# Nanobody substitutions against a TfoX/Sxy family protein

The starting design was a 119-residue nanobody, modelled against a TfoX/Sxy family protein from Candidatus Comchoanobacteraceae, possibly a single domain of it. All structures and binding effects described here were predicted by computation, not measured at the bench.

Target sequence: MDRQETISQLKKIKNIGPAMAKKLYDAEIYRLEDLIKLGAEEAYIKIDESGGFCGIHHPAYLYALEGAIIDCGWKDLPQERKHELKAFAARL

Starting nanobody: EVQLVESGGGLVQPGGSLRLSCAASGFTFSSYLMSWVRQAPGKGLEWVSYIGVSGELINYADSVKGRFTISRDNSKNTLYLQMNSLRAEDTASYYCARFSSKRGAYDVWGQGTLVTVSS

The two are predicted to dock like this:
């Protein structure tokens, strides 16, 4: 499957828009199942290592990834999990 | 104490149906992606199906697609697997498992419930 088709499929994932889909692809995350196996924190690290965040860390990216994995809107994550992800982002 | 308890297994003839239940306790069930995983006698684990927090994200192994239906009732902290058109190869212990998005792995498992499909 080519880059355009892969990005198009990634954009169908909850919380994943065009910019995040491109970041996932560039980090070699091509399918939802890849994202699920990695988890939000590890996927975030892979995107960061590929340069996808340009050194800018924001918890909302982690919230989007987590919600994609567990099938939850990024604003509606459980508060305990949001806290964990925010703390993770702060440590980077 | 975090716990998953499966029930509803038993002996059934080919072509029959069973409904499995998994009662969750000790954690916020509605915050977790949940799965059914099975193990045939003498075999390894085979993933069967998962269902997301909202119930919108659902997937099945090809071997059960069209015959099995996963569902959840978050108000009852219960996961279900409706199994129709059962075949001998569906004989297995069926486990309910909680997905840890932090670890990328299943971190809580039930004891399993045995399903035997035999004439």
């Amino acid at each position: 499957m080519d880059r355009q088709e892969t990005i198009s499929q990634l954009k169908k994932i909850k919380n994943i828009g065009p910019a995040m889909a491109k970041k996932l692809y560039d980090a070699e995350i091509y399918r939802l199942e890849d994202l699920i196996k990695l988890g939000a924190e590890e996927a975030y690290i892979k995107i960061d290592e590929s340069g996808g965040f340009c050194g800018i860390h924001h918890p909302a990216y982690l919230y989007a990834l987590e919600g994609a994995i567990i099938d939850c809107g990024w604003k509606d994550l459980p508060q305990e999990r949001k806290h964990e992800l925010k703390a993770f982002a702060a440590r980077l | 104490e975090v716990q998953l308890v499966e029930s509803g297994g038993g002996l059934v003839q080919p072509g029959g149906s069973l409904r499995l239940s998994c009662a969750a306790s000790g954690f916020t069930f509605s915050s977790y992606l949940m799965s059914w995983v099975r193990q045939a006698p003498g075999k390894g684990l085979e993933w069967v199906s998962y269902i997301g927090v909202s119930g919108e994200l659902i997937n099945y192994a090809d071997s059960v697609k069209g015959r099995f239906t996963i569902s959840r009732d978050n108000s009852k902290n219960t996961l279900y697997l409706q199994m129709n058109s059962l075949r001998a190869e569906d004989t297995a212990s069926y486990y309910c498992a909680r997905f840890s998005s932090k670890r990328g792995a299943y971190d809580v498992w039930g004891q399993g419930t045995l399903v035997t499909v035999s004439s």

Residues are numbered sequentially along each chain, without an antibody numbering scheme. The binder's CDR2 lay along the target's Ile70 and Asp71, hydrogen bonding through its backbone and reaching Lys14 with side chains. Binder Tyr50 and Asn59 hydrogen bonded to target Glu33. In CDR3, Phe99 rested against target Ile36 and Ile69, and Ser101 bonded to Glu66. In CDR1, Ser31 and Leu33 met target Pro78 and Ile70, respectively. This design was the first baseline, the best so far against which a round was judged.

Round 1. Variant E56N behaved as a weaker binder in the prediction. Glu56 in CDR2 had formed a salt bridge with target Lys14 and a backbone hydrogen bond to Asp71, despite sitting near that residue's like charge. Asparagine removes both the attraction and the repulsion. The variant could not be placed reliably, so the balance between them was unclear, and the baseline stood.

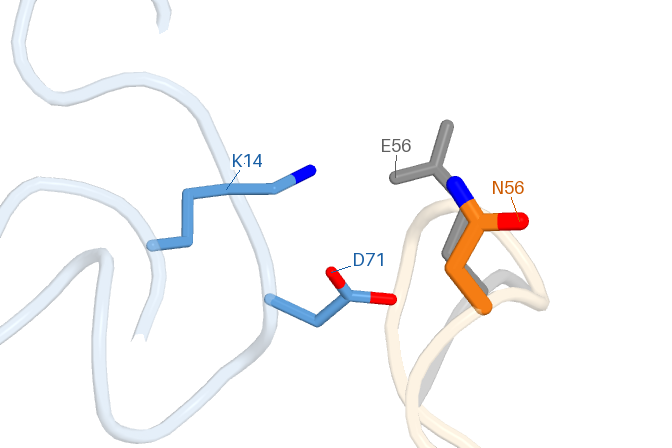
E56N is shown near target Lys14 and Asp71, with the old side chain gray, the new one orange and target residues blue. Throughout, dashed lines are the polar contacts of just the one model drawn; some don't hold up in repeat predictions, and the text doesn't count them.

Round 2. F99W tended to leave predicted binding about where it was. Phe99 in CDR3 had touched target Ile36 and Ile69, whereas the larger tryptophan kept only Ile36. Elsewhere, binder Lys102 came against target Arg81. Either aromatic ring seemed acceptable on this hydrophobic patch, and the substitution was not retained.

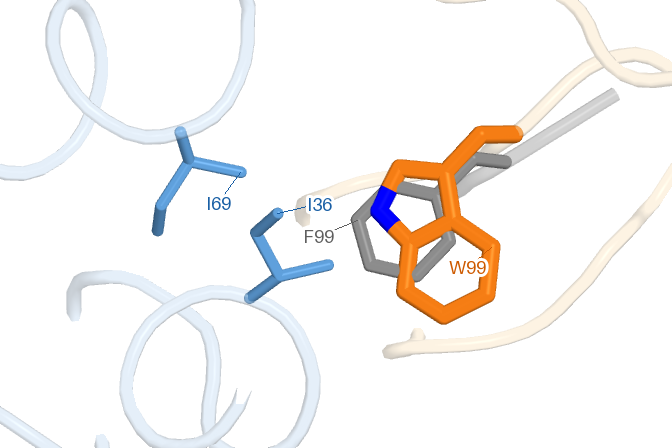
F99W is shown beside target Ile36 and Ile69.

Round 3. For E56N, L57N and F99W together, the computed call was that binding was sharply down. Besides giving up the Lys14 salt bridge, this variant replaced Leu57, which had lain against target Leu32 and Asp71, with a polar residue. No dependable complex emerged to show which change mattered, and the starting design remained the baseline.

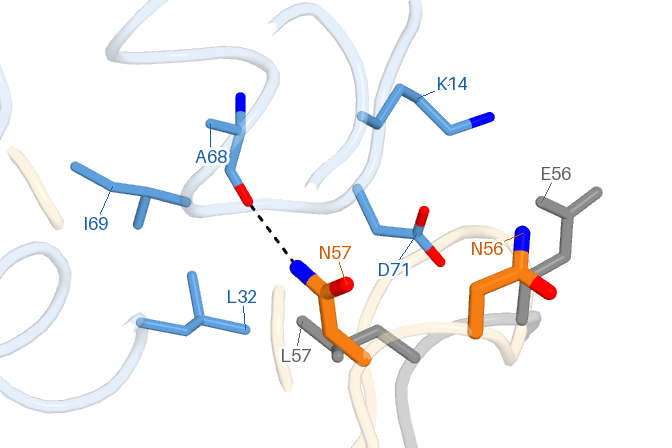
L57N and E56N are shown with target Lys14, Leu32 and Asp71.

Round 4. The variant with E56N, L57N and G104V was predicted to gain affinity. Asn56 lost the salt bridge but kept its backbone bond to target Asp71, now without a clash of charges. Asn57 stayed against Leu32 and Asp71 and bonded to the backbone of Ala68. In CDR3, Gly104 had only grazed the target from Ile36 to Gly39, whereas valine settled against Leu38 and Gly39.

Binder Lys102 also reached target Glu84, Ser31 lost its hold on Pro78, and Ser54 rearranged its bonds to Asp71. Since both asparagines had appeared in round 3, the valine's added hydrophobic contact plausibly helped, though it was never tested alone. All three substitutions entered the new baseline.

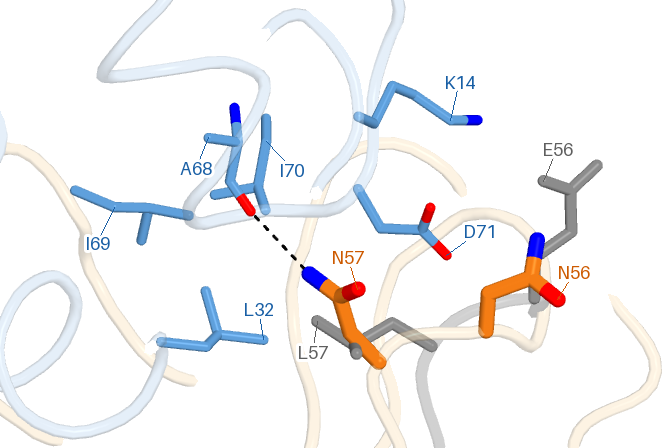
L57N and E56N are shown with target Lys14, Leu32, Ala68 and Asp71.

Round 5. With N57F, S101Y and K102Q, modelled binding suffered badly. Asn57 had bonded to the target's Ala68 backbone, Ser101 to Glu66 and Arg81, and Lys102 had formed a salt bridge with Glu84. Two small polar side chains became rings and a positive charge disappeared. Any of these could explain the lack of a credible pose, and none was kept.

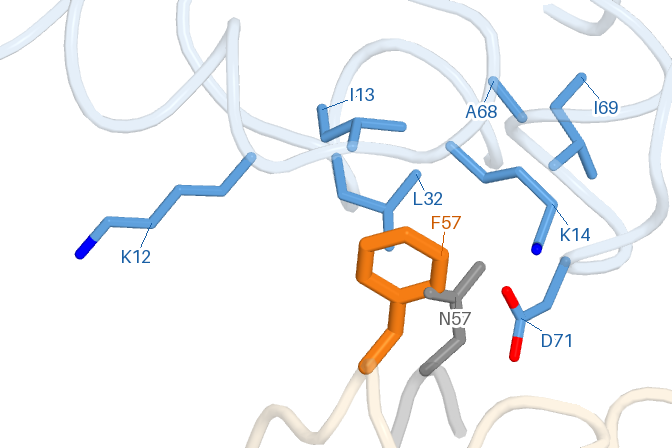
N57F is shown near target Leu32, Ala68 and Asp71.

Round 6. Bearing Y50F, G52S and K102G, the binder was predicted to bind far less strongly. Phenylalanine lacked the hydroxyl with which Tyr50 had bonded to target Glu33, and glycine could not bridge to Glu84. Serine added a side chain where CDR2 passed close to target Ile70 and Asp71. The complex was too uncertain to separate these effects, and the baseline held.

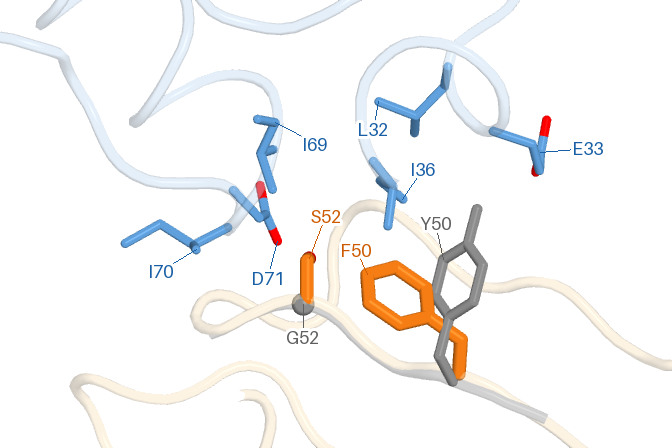
Y50F and G52S are overlaid on the baseline pose near target Glu33, Ile36, Ile70 and Asp71.

Round 7. Variant L33F, N57S, N59K behaved as a severely compromised binder in the model. Binder Leu33 had only skimmed target Ile36 and Ile69, and serine may have been too short to preserve Asn57's bond to Ala68. Lysine might have been expected to suit target Glu33, the partner of Asn59, but no trustworthy arrangement formed. The set was dropped.

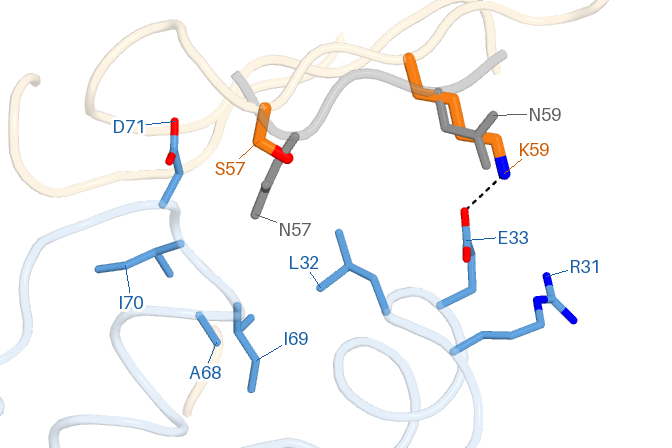
N57S and N59K are shown with target Leu32, Glu33, Ala68 and Asp71.

Round 8. The combination of S54N, F99W and S100D tended to improve predicted binding. Asn54 kept the kinds of backbone-mediated bonds that serine had made with target Asp71. Trp99 lay against Ile36 as phenylalanine had, and neither serine nor aspartate at position 100 touched the target steadily. Binder Asn56 gained a bond to Asp71, and Asn57 one to the Ile69 backbone. A better-seated CDR2 may explain the gain, but no single substitution could be credited. All three joined the baseline.

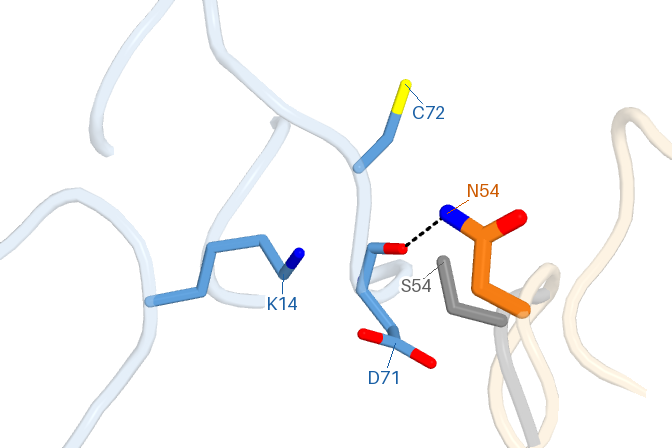
S54N is shown beside target Lys14, Asp71 and Cys72.

Round 9. The call for S101Y alone was that predicted binding fell steeply. Ser101 had hydrogen bonded to target Glu66. Tyrosine also carries a hydroxyl, but at the far end of a large ring that probably did not fit. The model found no convincing pose, which suggested that this substitution could have been enough to undo round 5. Serine stayed.

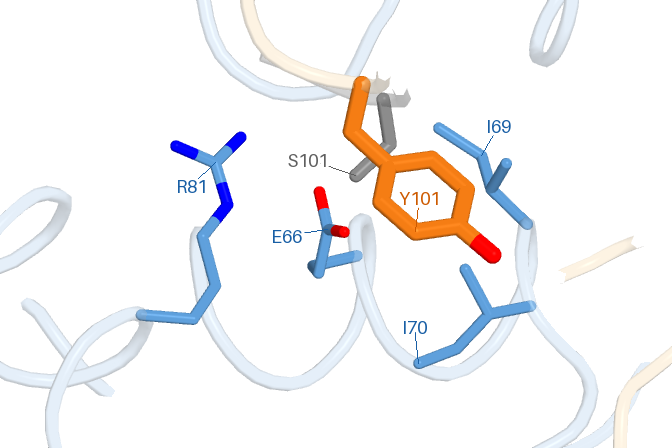
S101Y is shown near target Glu66, Ile70 and Arg81.

Round 10. The L33F variant was predicted to lose much of its affinity. Binder Leu33 sat in light contact with target Ile36 and Ile69, where a larger hydrophobic group might have seemed useful. Its placement became unreliable instead, perhaps because the rigid ring crowded the interface or neighbouring binder loops. Leucine was retained.

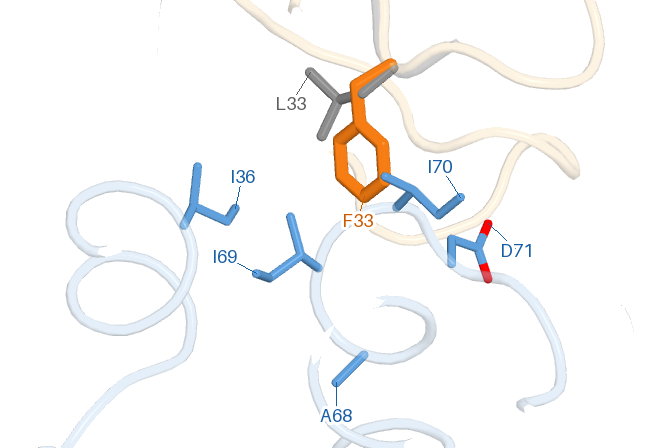
L33F is overlaid on the baseline pose near target Ile36, Ile69 and Ile70.

Round 11. As for L33N, Y50F and V104I, computed binding suffered heavily. The set put a polar group beside the target's isoleucines, removed Tyr50's bond to Glu33 and enlarged Val104, which by then rested against target Lys37 and Leu38. With no well-defined complex, the cost could not be apportioned, and the baseline was unchanged.

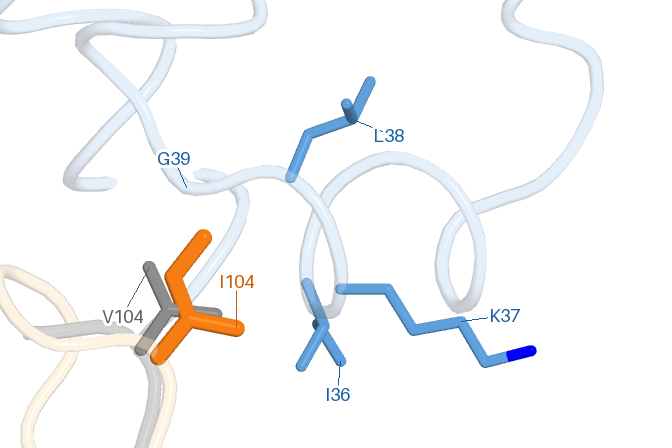
V104I is overlaid on the baseline pose beside target Lys37 and Leu38.

Round 12. Bearing S101T, the binder bound more strongly in the prediction. Threonine preserved serine's hydrogen bond to target Glu66 and also fitted snugly against that residue. Its extra methyl group probably filled a little space while leaving the hydroxyl within reach of the carboxylate. This lone substitution was carried into the baseline.

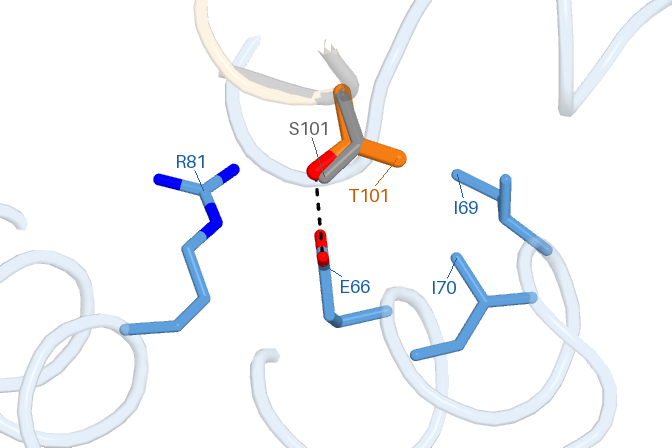
S101T is shown with target Glu66, Ile69, Ile70 and Arg81.

Round 13. Variant G52D, T101S, K102G behaved as a much poorer binder in the model, with no settled pose. Aspartate brought bulk and negative charge close to target Asp71, while glycine removed the salt bridge to Glu84. Serine at 101 had been compatible with earlier baselines, so the other two substitutions were the likelier causes. None was adopted.

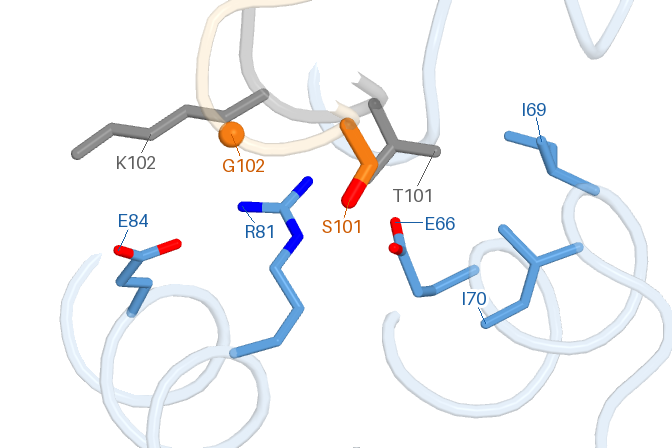
T101S and K102G are overlaid on the baseline pose near target Glu66, Arg81 and Glu84.

Round 14. Together, Y50W, N54D and T101K tended to worsen predicted binding greatly. Tyr50 had fitted against target Leu32, Glu33 and Ile36, and tryptophan was larger and lacked its hydroxyl. Asp54 put a like charge near target Asp71. Lys101 complemented Glu66 in charge but was much longer than threonine. The binder could not be positioned with any certainty, and the baseline stood.

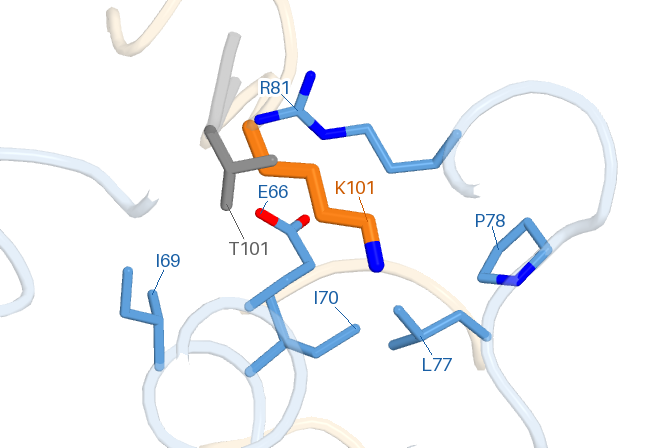
T101K is overlaid on the baseline pose near target Glu66, Pro78 and Arg81.

Round 15. For S31R, G52L and K102S, the computed call was a large drop in binding. Binder Ser31 had only brushed target Ile70 and Pro78. Leucine added considerable bulk at position 52, and serine gave up the charge pairing with target Glu84. No reliable complex revealed what arginine did, and all three were discarded.

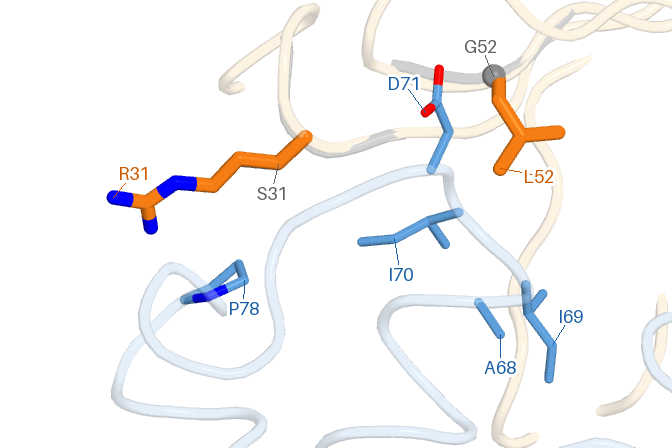
G52L and S31R are overlaid on the baseline pose near target Ile70, Asp71 and Pro78.

Round 16. The variant with G52A, N59D and V104I was predicted to lose affinity markedly. Aspartate replaced Asn59's hydrogen bond donor with a charge likely to repel target Glu33. The other substitutions each added just one carbon, beside target Ile70 and Leu38 respectively. The pose was too doubtful to judge them individually, and the baseline remained.

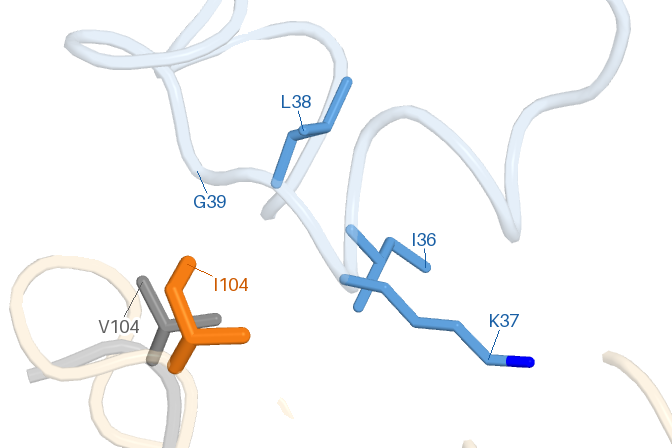
V104I is overlaid on the baseline pose with target Ile36, Lys37, Leu38 and Gly39.

Round 17. In the case of S31D, L33F and G52I, modelled binding deteriorated sharply and no clear pose survived. All three original residues had touched the target only lightly, around Ile36, Ile69 to Asp71, and Pro78. L33F had already been costly alone, so little could be learned about the other two. The set was rejected.

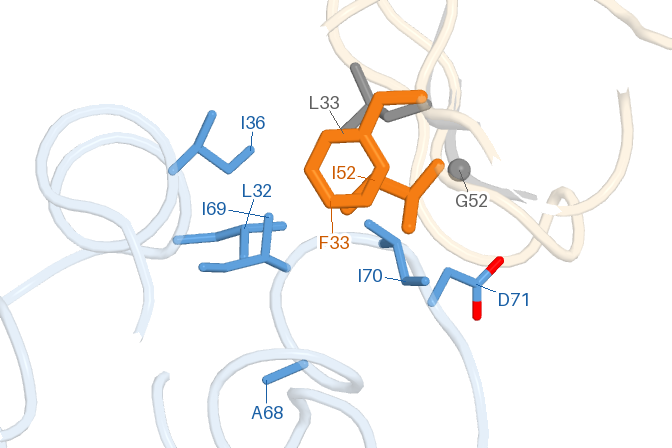
L33F and G52I are overlaid on the baseline pose near target Ile36, Ile69, Ile70 and Asp71.

Round 18. Bearing T101L, the binder was expected to bind far more weakly and could not be docked convincingly. Leucine was bulkier than threonine and could not hydrogen bond to target Glu66. Taken with the serine and tyrosine results, this suggested that the position needed a hydroxyl on a short side chain. Threonine stayed.

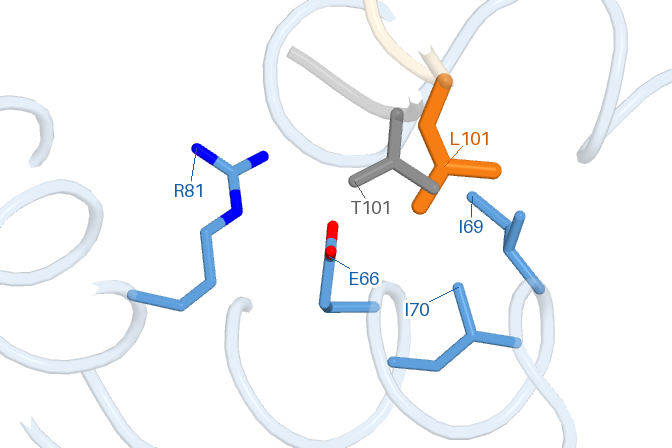
T101L is shown near target Glu66, Ile69 and Arg81.

Round 19. Variant G52Q behaved as a greatly weakened binder in the prediction, without a dependable pose. Gly52 had made little contact with target Ile70 and Asp71, yet every variant replacing it fared badly, this one with no accompanying substitution. Glycine probably allowed the close approach or backbone shape that CDR2 needed, and it was kept.

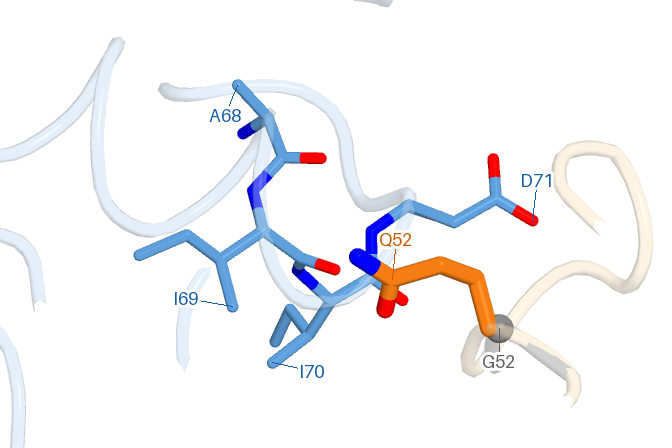
G52Q is overlaid on the baseline pose near target Ala68, Ile69, Ile70 and Asp71.

The best design was the baseline from round 12, carrying S54N, E56N, L57N, F99W, S100D, S101T and G104V. Its predicted binding was far better than that of the starting design, and its interface was modelled with confidence.

Final nanobody: EVQLVESGGGLVQPGGSLRLSCAASGFTFSSYLMSWVRQAPGKGLEWVSYIGVNGNNINYADSVKGRFTISRDNSKNTLYLQMNSLRAEDTASYYCARWDTKRVAYDVWGQGTLVTVSS

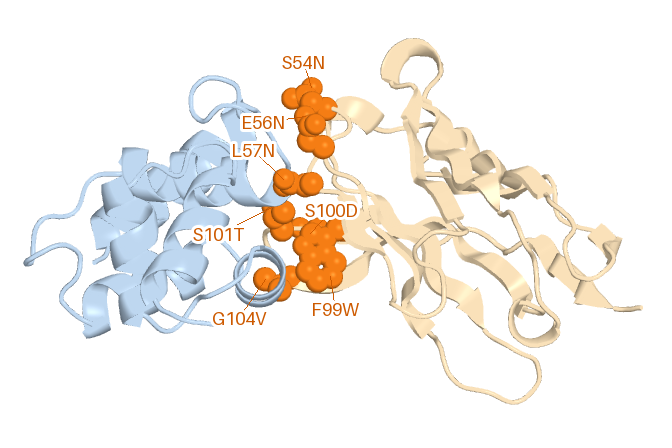
The final complex is shown with the target pale blue, the binder pale orange and the side chains that differ from the start as orange spheres.

Overall, the predictions favored a CDR2 held close to the target from Ala68 to Cys72. Val53 paired backbone to backbone with target Ile70, and neutral asparagines at 54, 56 and 57 supplied further hydrogen bonds, although Asn56 fared well only in designs that also had Val104. Target Glu33 was served by the donors Tyr50 and Asn59, and Ile36 by either phenylalanine or tryptophan at 99. Elsewhere in CDR3, the favored side chains were a short hydroxyl-bearing one at 101 for target Glu66, preferably threonine, a lysine at 102 for Glu84, and a valine at 104 against Lys37 and Leu38.

The predictions argued most directly against phenylalanine at binder position 33, tyrosine or leucine at 101, and glutamine at 52, where glycine appeared the safest choice. Replacing Tyr50, Asn59, Lys102 or Val104, or adding acidic residues at 52 or 54 near target Asp71, was also disfavored, though only in combined substitutions. Light contact at a position did not mean there was room to fill.